A binder for this site on a Fis family transcriptional regulator from Gammaproteobacteria has to satisfy several kinds of chemistry at once. An exposed strand edge offers backbone hydrogen bonds, nonpolar side chains lie on and around it, and charged residues line the neighboring helices. The starting minibinder pairs its second strand with that edge, sets its first strand alongside, and brings its third helix up to a group of acidic residues. All structures and outcomes here are computed predictions, and none has been measured.

Target sequence: MAKPQSKTEKKIDNNIRVTLTAVCEQLLKDIPGFKWLTHQANYTNFPASLLITCVFETEQDKNNAEQNGDKSKIEKLIQAKLLRAGIKFKAIGKQVVLDSEEACERDQQGDWAERLLVNGGREIRGNRPGFNR

Starting binder: EEEAIRRGRAIVSIPLELGPGIYAVFTMLAPAGLEDIYFRLMDPNLTPEERRRLFREFMRRRREIRRREAQ

Each step makes one or more swaps in the parent, the best design up to that point, and is compared with it. Swapped residues always belong to the binder, and their contact partners to the target.

## Step 1: V25L

Val25, in the second strand, rests against target Arg17 and His39, and its backbone hydrogen-bonds to Thr38 and His39. With leucine, the design ranks about level with the parent, which is retained. Leu25 keeps all these contacts, probably because the backbone bonds depend little on an extra side-chain carbon.

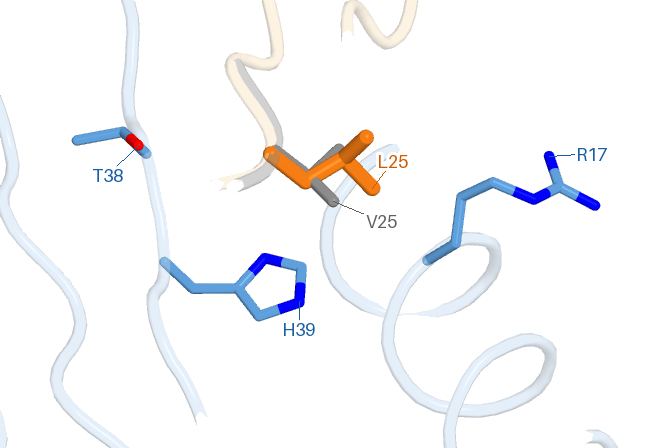
V25L beside target Arg17, Thr38 and His39, with the old side chain in gray, the new one in orange and target residues in blue. Here and below, any dashes link polar atoms that lie close in one sampled model; the description keeps to bonds found in a majority of the models.

## Step 2: S13E+A24N

Ser13 only grazes target Arg17 and Thr21, while Ala24 sits loosely by Thr38, His39, Gln40 and Leu116. Predicted affinity is essentially unchanged, and neither swap is kept. Glu13 forms a salt bridge with Arg17 and a hydrogen bond with Thr21, and Asn24 bonds to Thr38 and Gln40. These polar contacts may only repay the cost of displacing water.

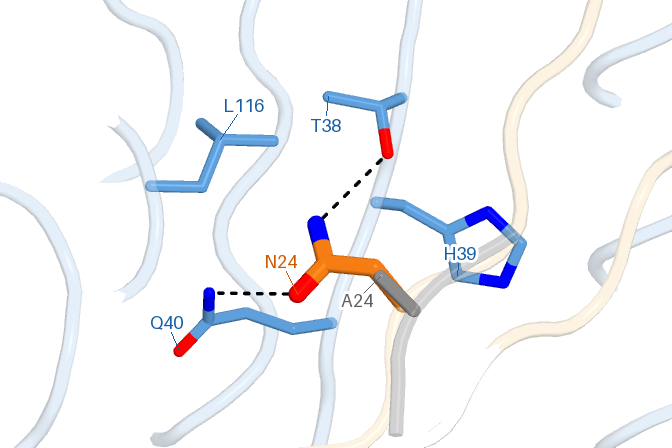
A24N with target Thr38, His39, Gln40 and Leu116.

## Step 3: L18W

Leu18, in the first strand, lies on a helical patch formed by target Ala113, Leu116 and Leu117. The tryptophan variant ranks worse and is dropped. Trp18 touches the same residues, so the contacts alone do not explain the decline. A bulky, rigid ring may fit this surface less comfortably than leucine.

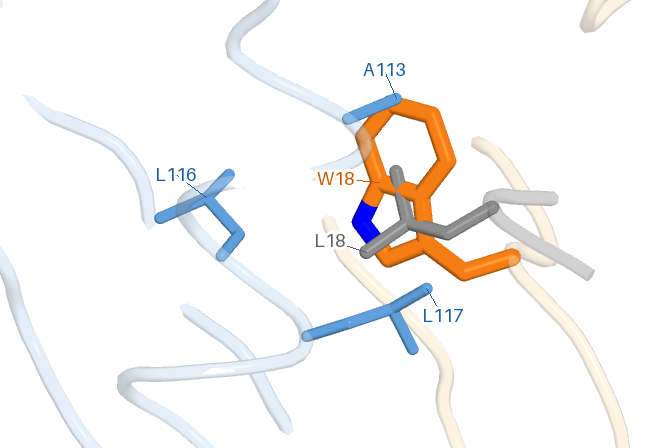
L18W with target Ala113, Leu116 and Leu117.

## Step 4: I11V

Ile11 leans from the first strand onto Thr21, Cys24 and Glu25 of another target helix. Shortening it to valine leaves the ranking much the same, so isoleucine stays. Val11 reaches the same partners, suggesting that the smaller branched side chain is sufficient.

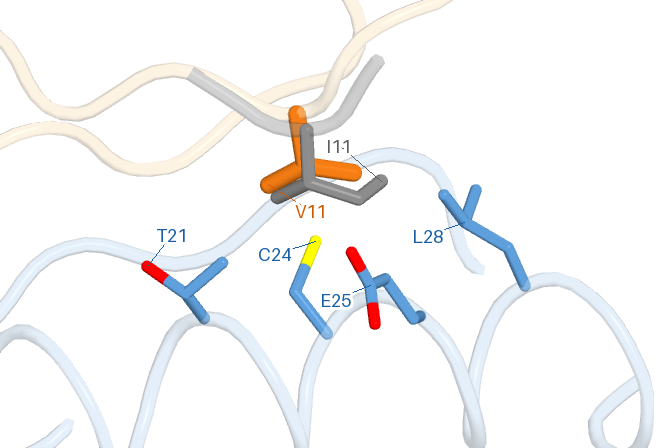
I11V with target Thr21, Cys24, Glu25 and Leu28.

## Step 5: Y23M+T27I

Tyr23 shares a backbone hydrogen bond with target Met1 and touches Lys3 and Pro4. Thr27 contacts Cys24 and Leu37, pairing with the latter's backbone. The double swap scores on a par with the parent and is set aside. Met23 loses hold of the target's N-terminus, whereas Ile27 keeps its contacts and adds Leu20 and Thr21. A loss and a gain may cancel, or both may be minor.

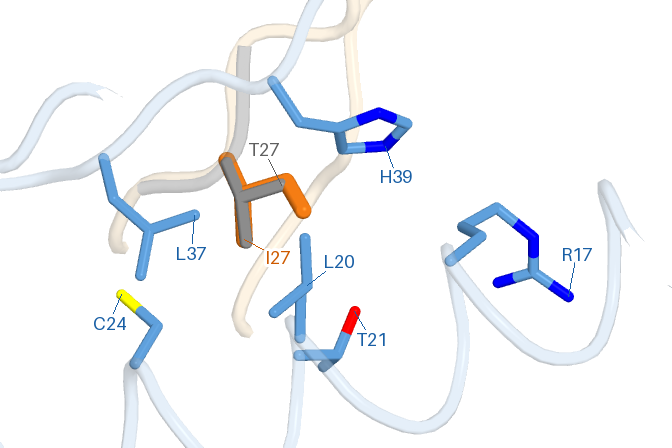
T27I with target Leu20, Thr21, Cys24 and Leu37.

## Step 6: M59H+R63P

In the third helix, Met59 lies against target Trp36, and Arg63 touches Glu105 and hydrogen-bonds to the Gly110 backbone. Predicted affinity decreases, and the parent stands. His59 still meets Trp36 and adds hydrogen bonds to Glu101 and Trp112, but Pro63 has no lasting contact. Proline removes a positive charge near acidic residues and tends to disrupt helices, making it a plausible cause, although neither swap is tested alone.

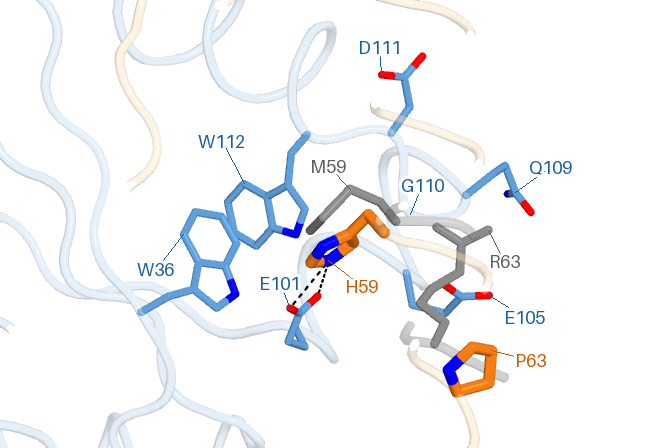
M59H+R63P with target Trp36, Glu101, Glu105, Gly110 and Trp112.

## Step 7: L16S+L18Y

Leu16 just brushes target Ala113, while Leu18 covers Ala113, Leu116 and Leu117. This variant is expected to be a weaker binder and is discarded. Ser16 makes no stable contact, and Tyr18 stays on the patch with a new hydrogen bond to Gln40. Elsewhere, binder Met59 loses target Trp36. Together with L18W, the result suggests that aromatic rings suit position 18 poorly, though the serine may share responsibility.

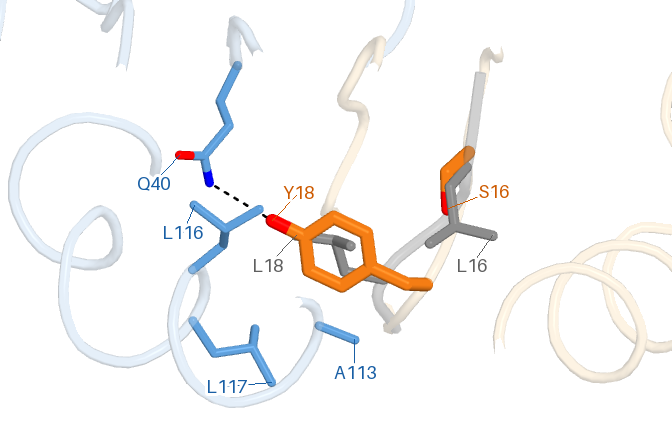
L16S+L18Y with target Gln40, Ala113, Leu116 and Leu117.

## Step 8: A24V

Ala24 makes only glancing contact with the target strand and Leu116. Valine brings no appreciable change in rank and is not adopted. It does settle against target Gln40, but as with asparagine earlier, added contact here seems to count for little.

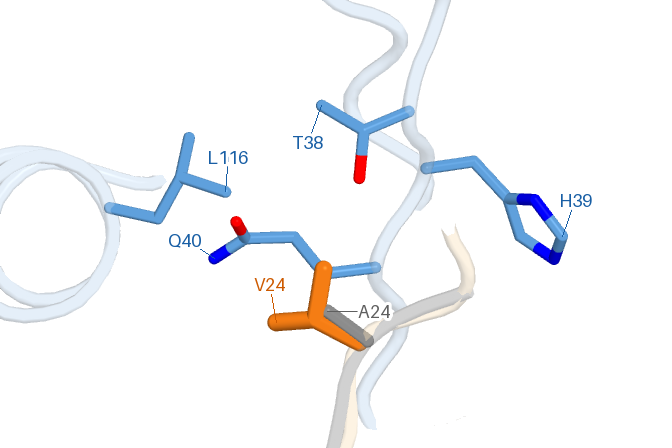
A24V with target Thr38, His39, Gln40 and Leu116.

## Step 9: I22F

Ile22 touches target Leu117 and pairs its backbone with that of Met1. The phenylalanine variant scores about the same, leaving the parent in place. Phe22 gives up both interactions and merely skims Ala41, which implies that isoleucine's contacts contribute little.

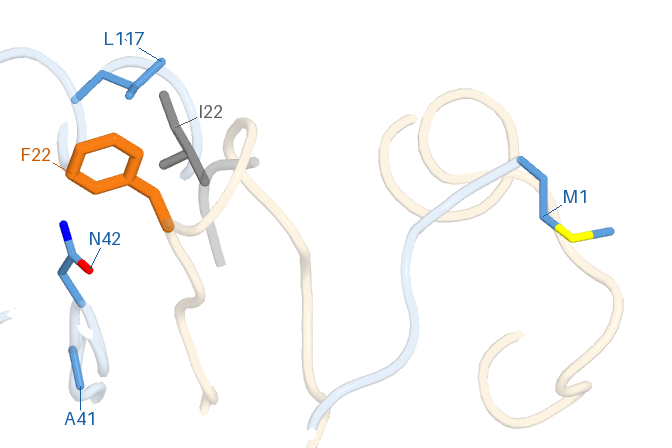
I22F with target Met1, Ala41, Asn42 and Leu117.

## Step 10: E17M

Glu17, in the first strand, forms a salt bridge with target Lys3. Predicted affinity holds steady with methionine, and the swap is not kept. Met17 lies along Ala2 and Lys3 instead. Packing may substitute for the charge pair, or this probably mobile end of the target may offer little to either residue.

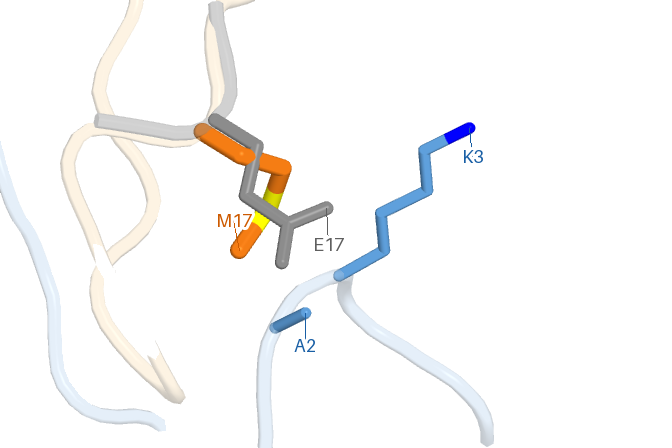
E17M with target Ala2 and Lys3.

## Step 11: S13Y+I22M

Ser13 is barely within reach of target Arg17 and Thr21, and Ile22 contacts Met1 and Leu117. The pair ranks alongside the parent and goes no further. Tyr13 rests on Arg17 and hydrogen-bonds to it, while Met22 retains Leu117 but loses the backbone bond to Met1. Engaging Arg17 again brings no evident benefit, perhaps because water competes for it.

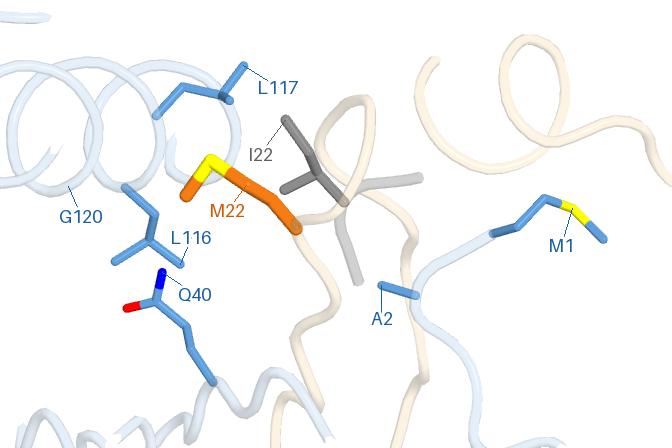
I22M with target Met1, Ala2, Gln40, Leu116 and Leu117.

## Step 12: T27K

Thr27 sits in the paired strand against target Cys24 and Leu37. Lysine makes no clear difference to predicted affinity, so threonine remains. Lys27 leaves Cys24, stretches along Arg17, Leu20 and Thr21, and hydrogen-bonds to Thr21 and the Arg17 backbone. Threonine, isoleucine and lysine all preserve the backbone bond to Leu37, which may be what matters here.

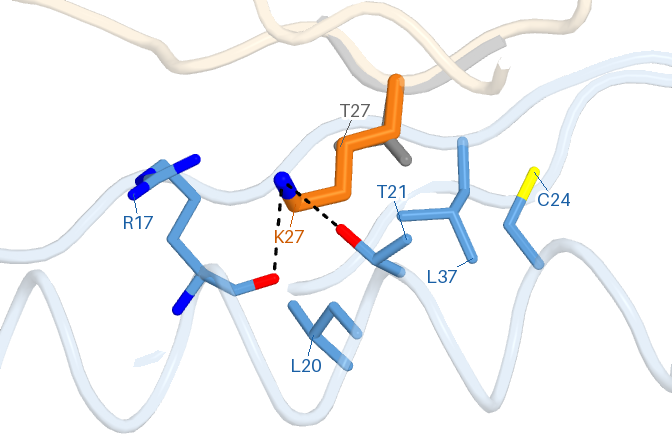
T27K with target Arg17, Leu20, Thr21, Cys24 and Leu37.

## Step 13: R62F

Arg62, in the third helix, forms a salt bridge with target Glu101. The phenylalanine variant scores above the parent and replaces it. Phe62 packs against target Trp36, while binder Arg63 takes over the bridge to Glu101 and binder Arg66 gains contact with Lys35. The likely advantage is that more of the tryptophan is covered while the glutamate still has charged partners. Elsewhere, binder Ile22 slips off Leu117.

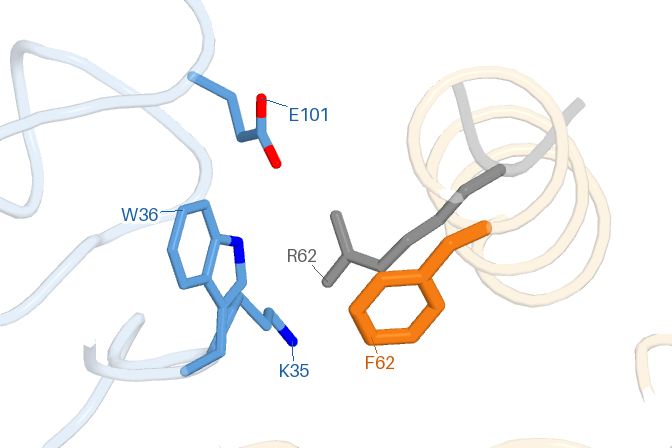
R62F with target Lys35, Trp36 and Glu101.

## Step 14: F26Y

In the parent, now carrying R62F, Phe26 nestles among target Trp36, Thr38 and Leu116. Tyrosine ranks about equally and is not carried forward. Its ring keeps the same neighbors, so the hydroxyl appears tolerated, although binder Arg56 loses its salt bridge to target Asp111.

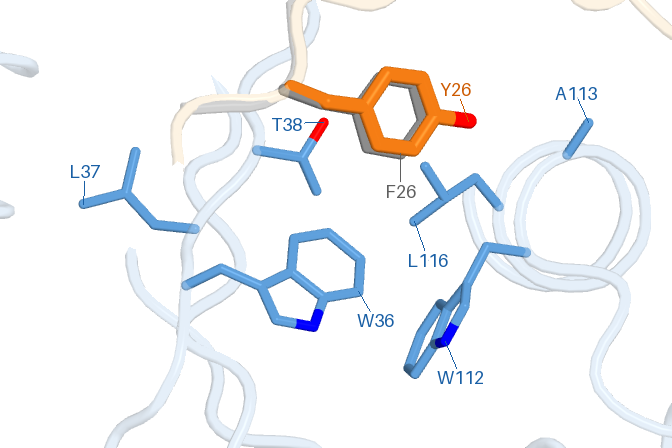
F26Y with target Trp36, Thr38, Trp112 and Leu116.

## Step 15: Y23D

In this parent, Tyr23 touches target Ala2 and Tyr43 and hydrogen-bonds to Asp13. Predicted affinity is similar with aspartate, and tyrosine stays. Asp23 contacts only Lys3. Tyrosine's partners shift from one design to another, consistent with a loosely held position that does not need a ring.

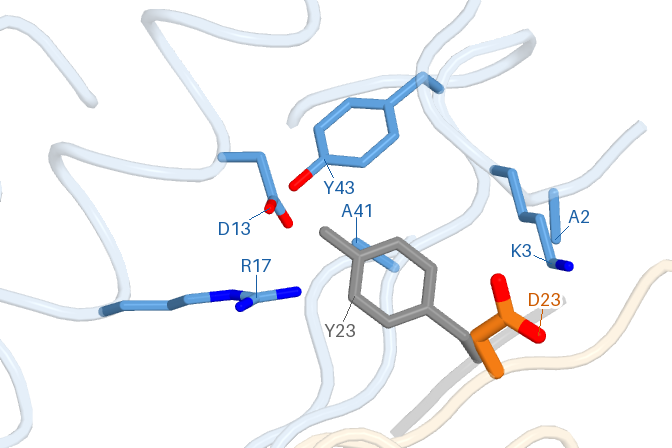
Y23D with target Ala2, Lys3, Asp13 and Tyr43.

## Step 16: I22R

Ile22 has no persistent target contact in the current parent. With arginine, predicted affinity increases, and this variant becomes the parent. Arg22 reaches target Leu117, possibly laying its long aliphatic stem on the leucine while its charged tip stays in polar surroundings. That contact is probably not the whole explanation, since on the earlier parent phenylalanine loses it without penalty.

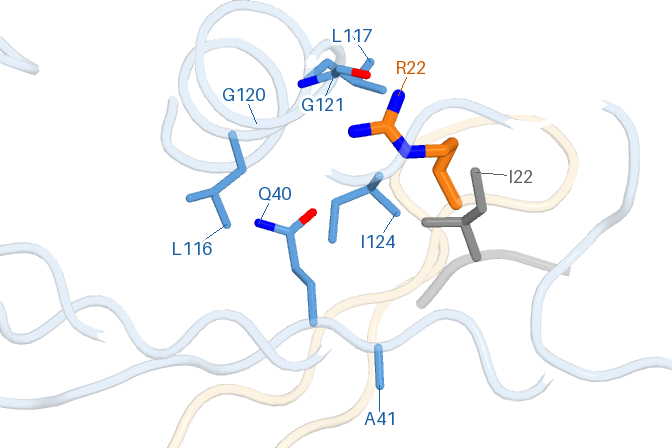
I22R with target Gln40, Leu116, Leu117, Gly120 and Ile124.

## Step 17: E1N+E35A

Neither Glu1, at the binder's N-terminus, nor Glu35, in its second helix, has a regular partner on the target. The variant ranks better, and both swaps pass into the parent. Asn1 and Ala35 also stay clear of the target, although binder Arg63 gains a salt bridge to Glu105. Removing negative charge might ease the approach to the target's acidic patch, but direct contacts do not explain the gain, and the two swaps cannot be separated.

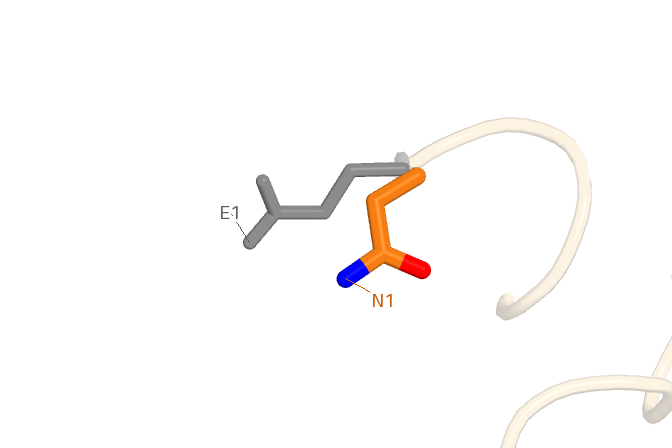
E1N, with no target residue close enough to be drawn.

## Step 18: R63K

Arg63 now lies against target Glu101 and Glu105 and forms salt bridges with both. Lysine scores roughly level, so arginine is retained. Lys63 still touches Glu101 and bridges to Glu105, suggesting that either long, positively charged side chain can serve.

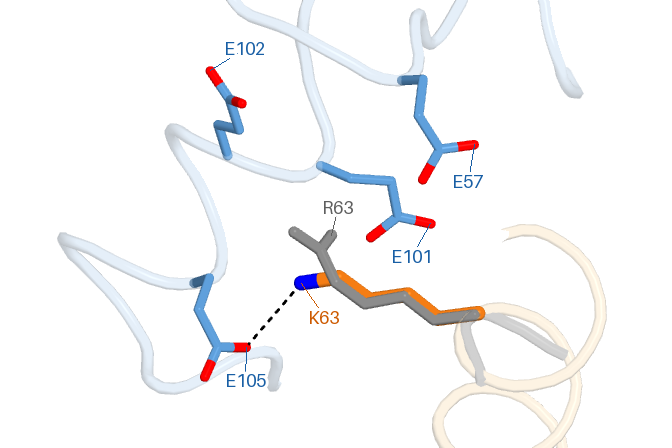
R63K with target Glu57, Glu101, Glu102 and Glu105.

## Step 19: I11V

Ile11 still rests on target Thr21, Cys24 and Glu25 in the updated parent. Valine again leaves predicted affinity about where it was, and the parent is kept. Val11 holds the same contacts, supporting the inference that isoleucine's extra carbon is dispensable.

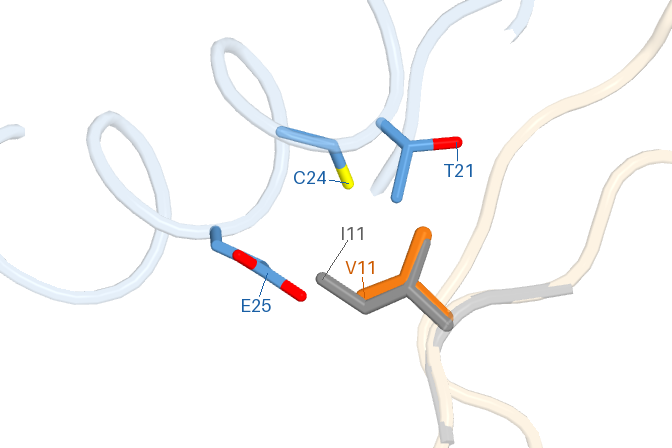
I11V with target Thr21, Cys24 and Glu25.

## The best design and what the target favors

The best design in the series carries E1N+I22R+E35A+R62F. It ranks far better than the starting binder, and its interface is predicted with confidence.

Final binder: NEEAIRRGRAIVSIPLELGPGRYAVFTMLAPAGLADIYFRLMDPNLTPEERRRLFREFMRRFREIRRREAQ

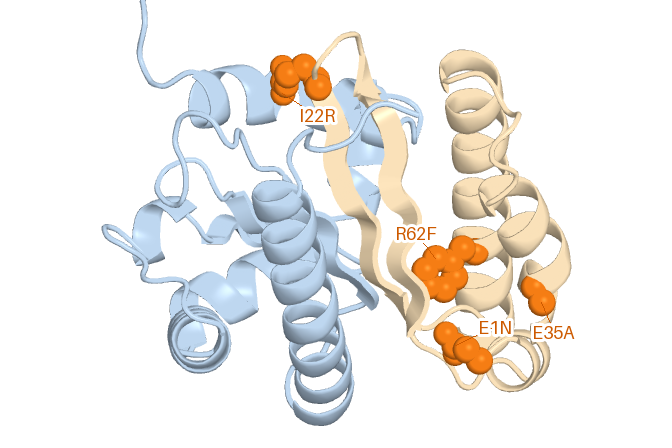
The final complex, with the target in pale blue, the binder in pale orange and side chains that differ from the start as orange spheres.

The predictions favor a binder that pairs with the target's strand edge and covers the nonpolar surface around it. The backbones of binder positions 25 and 27 bond to target Leu37, Thr38 and His39, with some freedom in their side chains. Between them, phenylalanine or tyrosine at 26 meets target Trp36, which binder Met28, Met59 and Phe62 also cover. At 62, phenylalanine is preferred to a salt-bridging arginine. Leucine at 18 is the best residue tried against target Ala113, Leu116 and Leu117, while isoleucine or valine serves at 11.

Around this core, the models favor positive charge facing the acidic surface: binder Arg56 pairs with target Asp111, arginine or lysine at 63 meets Glu101 and Glu105, and Arg66 pairs with Glu57 and Glu101. Arginine is also preferred at binder position 22, where in the final model it touches target Leu117 and hydrogen-bonds to Gln40. Replacing the binder's glutamates at 1 and 35 together is favorable too.

The predictions argue against large aromatic residues at binder position 18 and, less certainly, against proline in the third helix. Extra contacts from binder positions 13, 24 and 27, or changed contacts with the target's N-terminus, bring no clear gain in predicted affinity.